Designing a minibinder for the bacterial ribonuclease P protein component

Target, ribonuclease P protein component: MRLPRERRIRASADFQRLRSQGSRLDCGPFLLNIGPAEVGAEVEPARFAVVVAKKAIPLAVNRNRAKRLARELFQTDPEALPAGWEVVLIARPSLLRKPLKDLRRIYAVAVAGALAKASKQAE

Starting minibinder: SPETERKVEQYAEFFEAHLEAERRRGRLSSRAARNLLSEYTGVLADSLDVSVEEALERMLEELRRRHQ

Predicted starting complex, target first:
């Protein structure tokens, strides 16, 4: 199952902006980079990307499984990220060994925390 | 370790921001606060690969430090 085109982060500049200006959280099975999109994109639906490095997960079948699991985390509650927000999930090998229900809990907590922190900083 | 302390600081910061956001929206109760602490502690335990009890001890220590 693939995310719709408008839900995917694809531009190199968007990845770089999120890495430099977003919040980074090490969740164990994965890292998250979360942040608002560029100015002017606040009405766009939230976007998601997954990064699975060959160094981290050498076998292609396992990388594809990691990408599918990661997209599933986003798709469980795509409205958890408001319009104009972006998240990049960087998969680690232990993602493949964690039960999906635990991955969902970890993802939900991390996203909610990042949003709350961003709201506090805007004050 | 410095890396462990930095993670604990970040999780405490995220927890406090979330707690404050719930308070401002009128959704904060004692039960909600305990549930939020439990959720952030659980994720911290996974991130540090330690027991929930150890993660809670570190979280509470950091929260006390932030309020000095």
């Amino acid at each position: 199952m693939r995310l719709p085109r408008e839900r995917r982060i694809r531009a190199s500049a968007d990845f770089q902006r999120l890495r430099s200006q977003g919040s980074r959280l090490d969740c164990g099975p994965f890292l998250l980079n979360i942040g608002p999109a560029e100015v002017g994109a606040e009405v766009e639906p939230a976007r998601f990307a997954v990064v699975v490095a060959k160094k981290a997960i050498p076998l292609a079948v396992n990388r594809n499984r990691a990408k599918r699991l990661a997209r599933e985390l986003f798709q469980t509650d795509p409205e958890a990220l408001p319009a104009g927000w972006e998240v990049v999930l960087i998969a680690r090998p232990s993602l493949l060994r964690k039960p999906l229900k635990d991955l969902r809990r970890i993802y939900a907590v991390a996203v909610a925390g990042a949003l709350a922190k961003a709201s506090k900083q805007a004050e | 370790s410095p890396e462990t302390e930095r993670k604990v600081e970040q999780y405490a910061e995220f927890f406090e921001a979330h707690l404050e956001a719930e308070r401002r929206r009128g959704r904060l109760s004692s039960r909600a606060a305990r549930n939020l602490l439990s959720e952030y502690t659980g994720v911290l335990a996974d991130s540090l690969d330690v027991s929930v009890e150890e993660a809670l001890e570190r979280m509470l220590e950091e929260l006390r430090r932030r309020h000095q």

All structures and effects on binding described here are computer predictions, not laboratory measurements.

What does S47R, in the binder's second helix, do to the starting design? Predicted affinity falls sharply. Ser47 hydrogen bonds to the backbone of target Asp26 and rests against Cys27. Arginine forms a salt bridge with Asp26 and extends to target Gly28, but it loses the backbone bond and brings its positive charge near target Arg92. Those costs probably outweigh the new attraction, and the starting design remains the parent sequence.

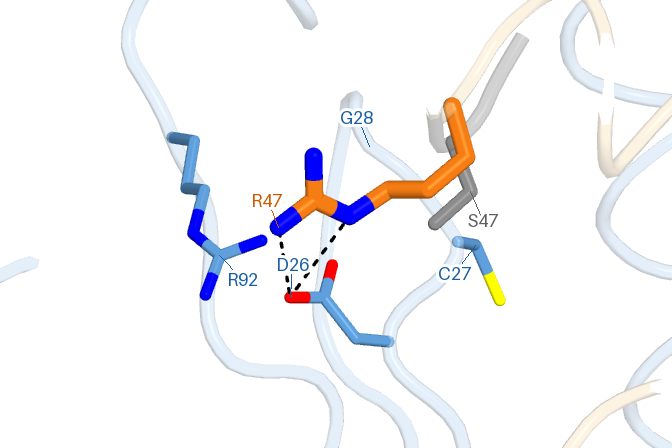
S47R is shown with target Asp26, Cys27, Gly28 and Arg92, with the old side chain in gray, the new one in orange and target residues in blue. Here and below, any dashes link polar atoms that lie close in one sampled model; the text counts only contacts that most of the models share.

How does the binder fare with E39Y, also in the second helix? It becomes a much poorer predicted binder, and the swap is dropped. Glu39 lies against target Val109, whereas the tyrosine cannot be placed with any certainty. The ring may be hard to accommodate here, but there are no reliable contacts to explain the loss.

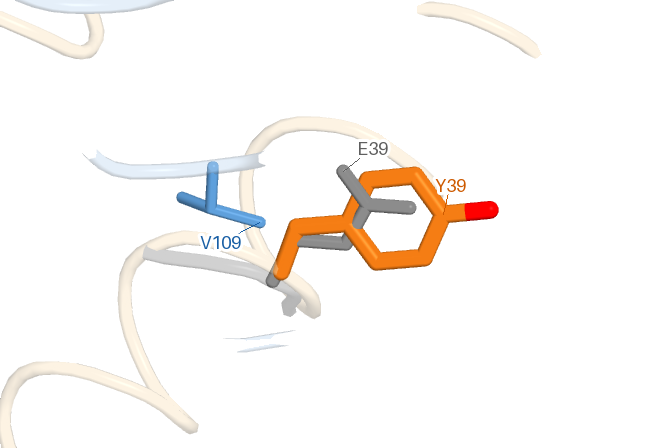
E39Y is shown beside target Val109.

What happens when E13P in the first helix is paired with E39Q in the second? Predicted affinity is essentially unchanged, so the parent sequence stays. Proline still touches target Lys117 but lacks the salt bridge of Glu13, and Gln39 only grazes target Val109. Elsewhere, binder Gln10 gains a hydrogen bond to the backbone of target Asp26, and binder Phe14 meets target Ser23 and Arg24. Gains and losses may cancel, though neither swap can be judged alone.

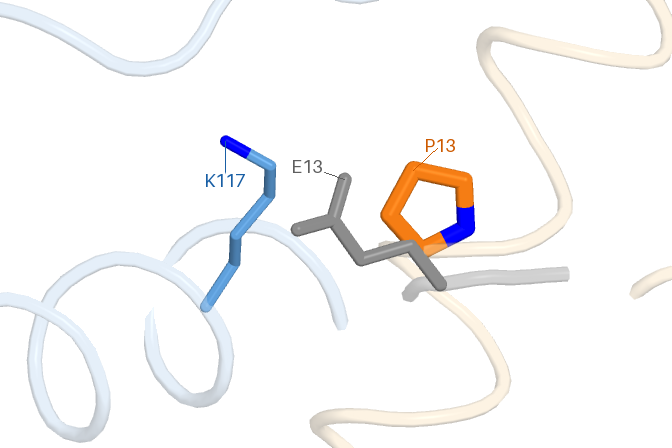
E13P is shown beside target Lys117.

Where does H18I, in the first helix, take predicted affinity? It decreases greatly, and the histidine is retained. His18 only brushes Ala112, Gly113 and Ala116 on a target helix, while isoleucine sits more firmly against both alanines. The closer contact does not explain the result, and it shows that added hydrophobic contact need not improve a prediction.

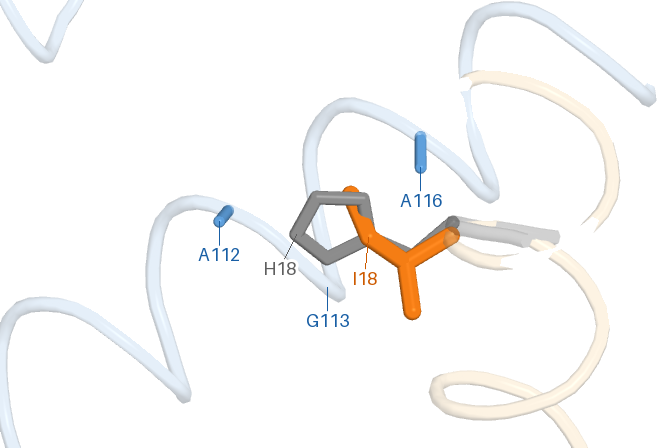
H18I is shown with target Ala112, Gly113 and Ala116.

What follows from A17I, one position earlier? The variant is a far poorer predicted binder than the parent sequence and is set aside. Ala17 fits against target Ala116 and Lys117, and isoleucine keeps these contacts while reaching Lys120. However, binder Tyr11 loses touch with target Leu25, binder Phe14 leaves target Ala114, and binder Lys7 approaches the similarly charged target Arg92. The branched side chain seems to shift the first helix out of its seat.

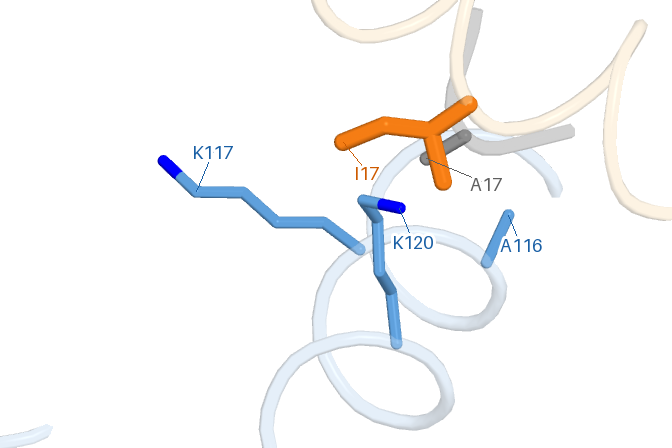
A17I is shown with target Ala116, Lys117 and Lys120.

How does S47L compare with the parent sequence? Predicted affinity decreases, so the serine stays. Leucine maintains contact with target Cys27, but its side chain cannot hydrogen bond to the Asp26 backbone. Binder Gln10 and Tyr11 also part from target Leu25, and binder Glu39 from target Val109. Since arginine and leucine both forfeit the same bond, a small hydroxyl-bearing residue appears to suit this spot.

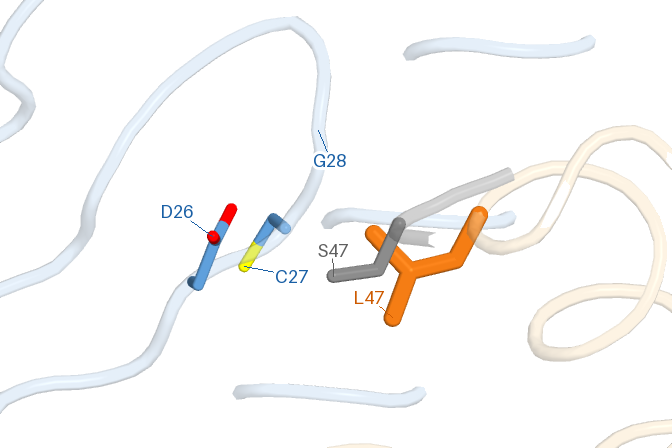
S47L is shown with target Asp26, Cys27 and Gly28.

What is the effect of G42F in the second helix? Predicted affinity rises, and this variant becomes the parent sequence. Gly42 has no lasting contact with the target, whereas phenylalanine lies against Asp102 and Arg105 on a target helix. Charged residues also have carbon-rich portions that a ring can cover, and arginine often pairs well with aromatics. The added surface probably helps, and replacing a flexible glycine may also steady the binder's helix.

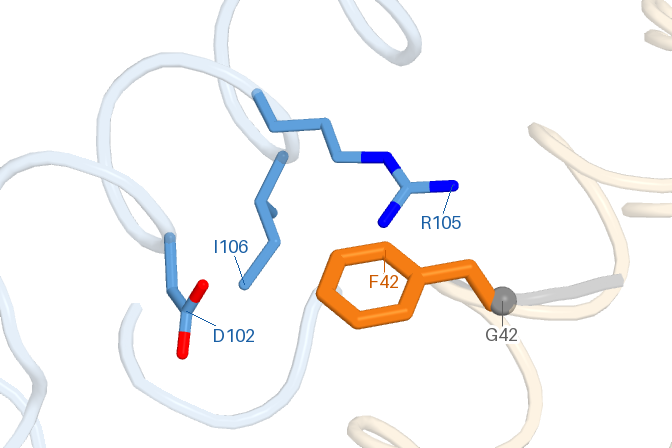
G42F is shown with target Asp102, Arg105 and Ile106.

What comes of A21V in the first helix? The result is a better predicted binder, and the swap joins G42F in the parent sequence. Ala21 scarcely reaches target Ala116, while valine settles against it. A modestly larger hydrophobic side chain apparently closes a gap, without the lost contacts that accompany A17I a helical turn away.

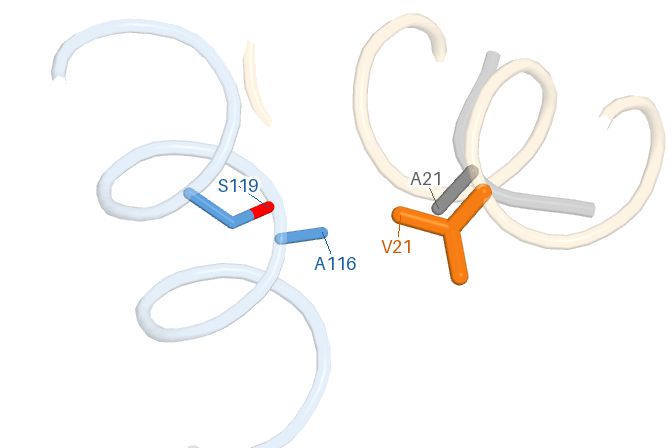
A21V is shown with target Ala116 and Ser119.

How does the design respond to Q10E in the first helix? Predicted affinity falls, and the swap is not kept. Gln10 hydrogen bonds to the backbone of target Arg24 and leans on Leu25, both in a strand. Glutamate makes only faint contact with either, although binder His18 gains contact with target Ala112. The glutamine amide can donate a hydrogen bond, which a charged carboxylate cannot, and that may be why such a similar shape loses its hold.

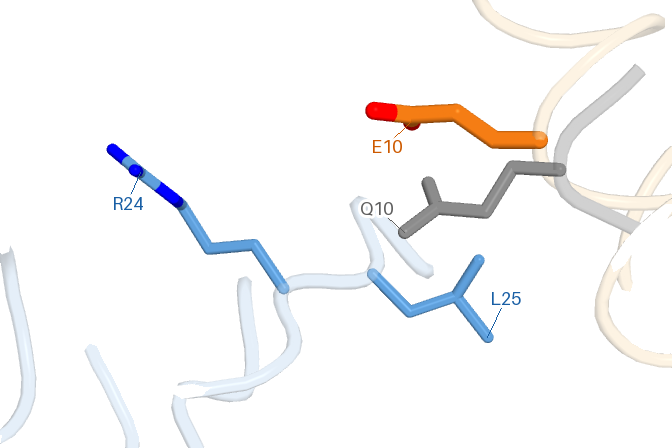
Q10E is shown with target Arg24 and Leu25.

What does a round combining E13Y and Y40W produce? It gives a much poorer predicted binder, and both swaps are discarded. Tyr13 touches target Lys117, as Glu13 does. Trp40 keeps the contacts of Tyr40 with target Val109 and Gly113 and adds Leu25, but the hydrogen bond to the Gly113 backbone disappears. Binder His18 meets target Ala112, and a repulsion between binder Glu3 and target Asp26 is relieved, yet these do not compensate. The missing bond is a plausible cause, though the paired swaps leave the blame unassigned.

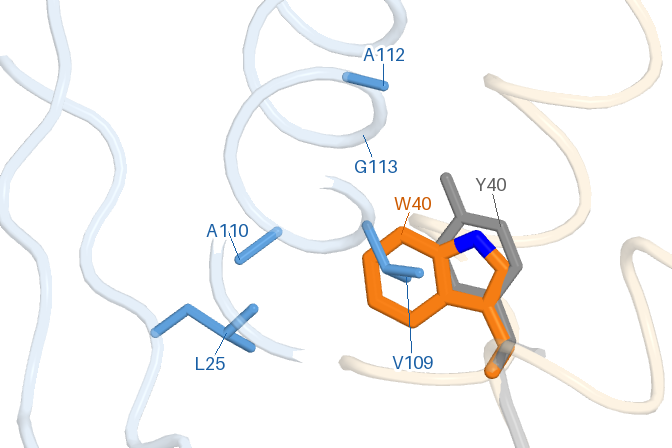
Y40W is shown with target Leu25, Val109, Ala110, Ala112 and Gly113.

What about V21A together with Y40F? Predicted affinity decreases steeply, leaving the parent sequence as it is. Returning to Ala21 loosens the contact with target Ala116 and undoes an earlier gain. Phe40 still covers target Val109 and Gly113, but has no hydroxyl for the Gly113 backbone. Both rounds that remove this bond fare very badly, which suggests that it matters, although position 40 is not changed alone in either.

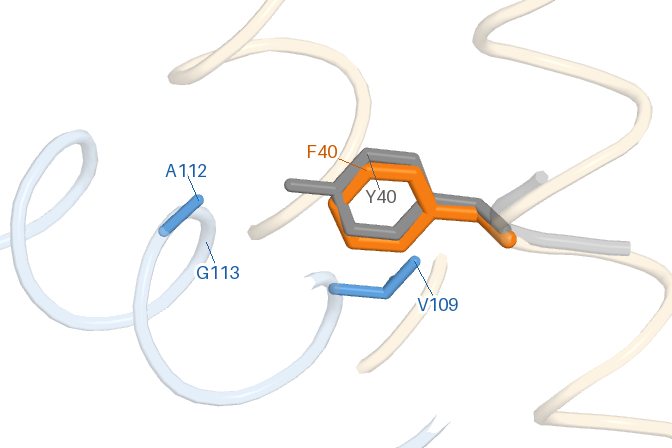
Y40F is shown with target Val109, Ala112 and Gly113.

How does F42L affect the design? It makes a poorer predicted binder, so the phenylalanine remains. Phe42 spans target Asp102 and Arg105, while leucine holds on to Arg105 only. Hydrophobic character alone seems insufficient, and the breadth of the ring is probably what lets it cover this stretch of target helix.

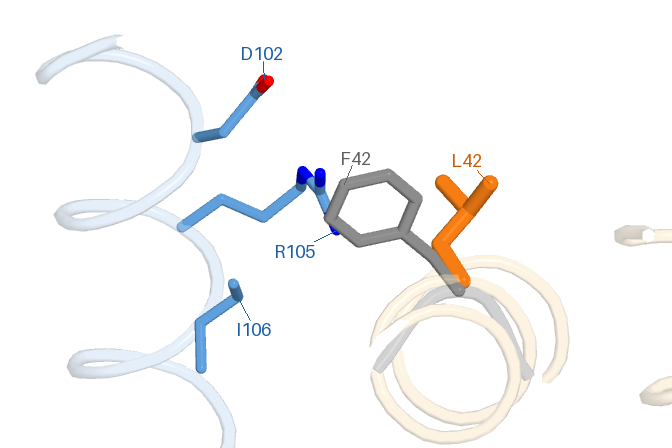
F42L is shown with target Asp102, Arg105 and Ile106.

What does E20D do in the first helix? Predicted affinity holds about level, and the swap is not carried forward. Glu20 has no consistent partner on the target, whereas the shorter aspartate forms a salt bridge with target Lys120. Ion pairs near the edge of an interface compete with water, which may be why this one brings no clear benefit.

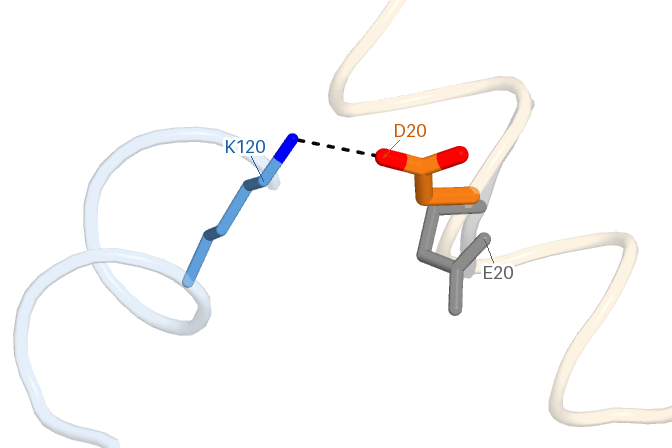
E20D is shown beside target Lys120.

How does F42Q measure against the parent sequence? Predicted affinity falls, and Phe42 is kept. Glutamine hydrogen bonds to target Arg105 but gives up the ring's close fit against Asp102 and Arg105. Taken with the glycine and leucine results, this suggests that broad surface contact is worth more here than a polar link.

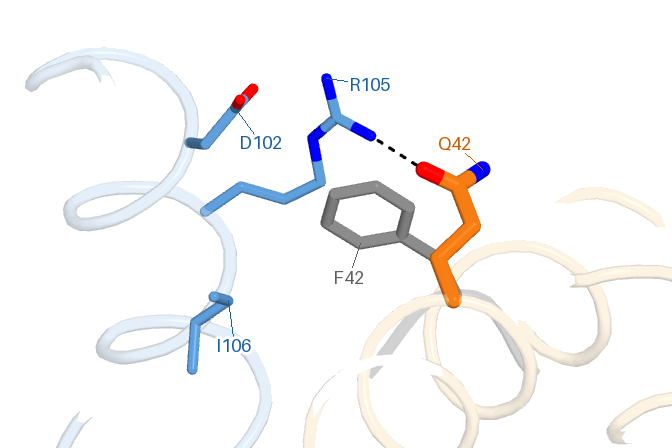
F42Q is shown with target Asp102, Arg105 and Ile106.

What happens when F14Y and E39D are made in the same round? Predicted affinity increases, and both swaps enter the parent sequence. Tyr14 sits against target Leu25, Gly113, Ala114 and Lys117, just as Phe14 does. By this stage Glu39 has a salt bridge to target Arg105, and aspartate preserves it along with the contact to target Val109, while lying less closely along the arginine. Neighbouring binder Ser38 gains a hydrogen bond to Arg105. That bond may contribute, but neither swap can be credited separately.

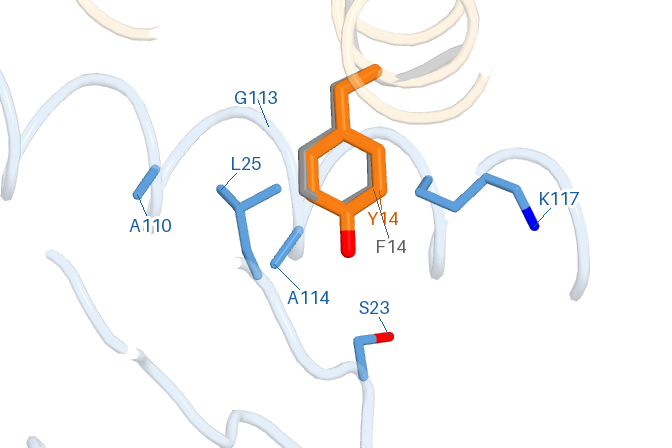
F14Y is shown with target Ser23, Leu25, Ala110, Gly113, Ala114 and Lys117.

What does S47R do in this updated parent sequence? Predicted affinity again falls by a wide margin, and the serine stays. Arginine exchanges the backbone hydrogen bond at target Asp26 for a salt bridge and comes close to the positive target Arg92. Binder Tyr14 gains a hydrogen bond to the backbone of target Arg24 and binder His18 meets target Ala112, while binder Val43 loses target Cys27. The repeated result points to a local mismatch that improvements elsewhere do not relieve.

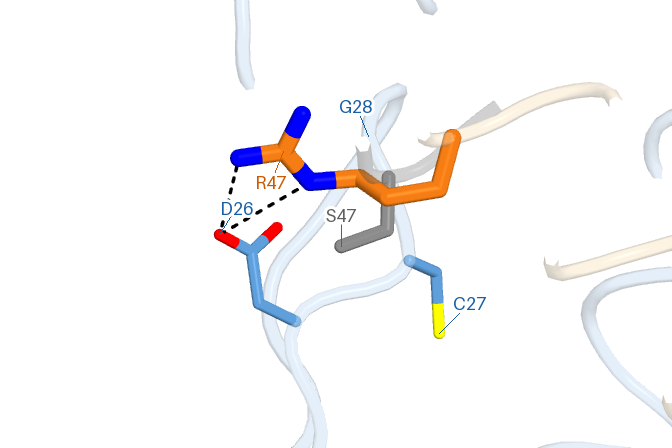
S47R is shown with target Asp26, Cys27 and Gly28.

The best design overall carries F14Y, A21V, E39D and G42F. It is a far better predicted binder than the starting design, and its interface is modelled with confidence.

Final minibinder: SPETERKVEQYAEYFEAHLEVERRRGRLSSRAARNLLSDYTFVLADSLDVSVEEALERMLEELRRRHQ

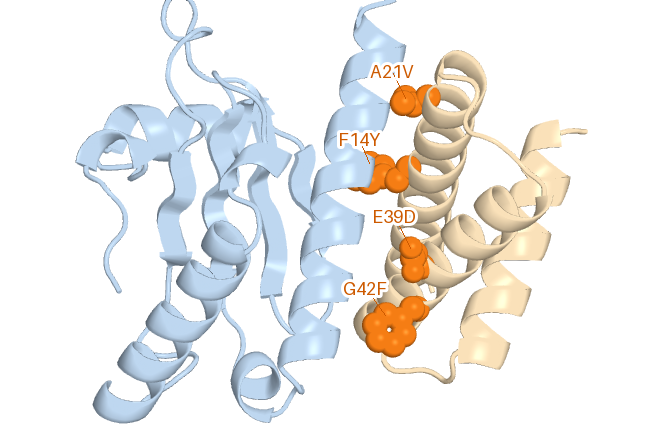
The whole final complex is shown with the target in pale blue, the binder in pale orange and the side chains changed from the start as orange spheres.

The predictions favor a binder that hydrogen bonds to the target's strand while covering the nearby helical surface. Along the strand, binder Gln10 bonds to the backbone of target Arg24, and binder Tyr11 and Ser47 to that of target Asp26, which also pairs with binder Lys7. Of the residues tried, a neutral amide does best at position 10 and a small hydroxyl side chain at 47.

Against the helical surface, the predictions favor aromatic rings at binder positions 14, 40 and 42. Tyr14 bridges the target's strand and helix, Tyr40 appears to need its hydroxyl for target Gly113, and Phe42 covers target Asp102, Arg105 and Ile106, with binder Val43 filling in alongside. Near target Ala116, the preferred binder residues are a small alanine at 17, histidine at 18 and valine at 21. Binder Ser38 and Asp39 engage target Arg105, while binder Glu13, Arg24 and Asp46 pair with target Lys117, Glu123 and Lys98, respectively.

In the binder, the predictions argue against arginine or leucine at 47, isoleucine at 17 or 18, tyrosine at 39, glutamate at 10 and smaller replacements for the ring at 42. More generally, they disfavor giving up a hydrogen bond to the target's backbone, even in return for extra bulk or a new salt bridge.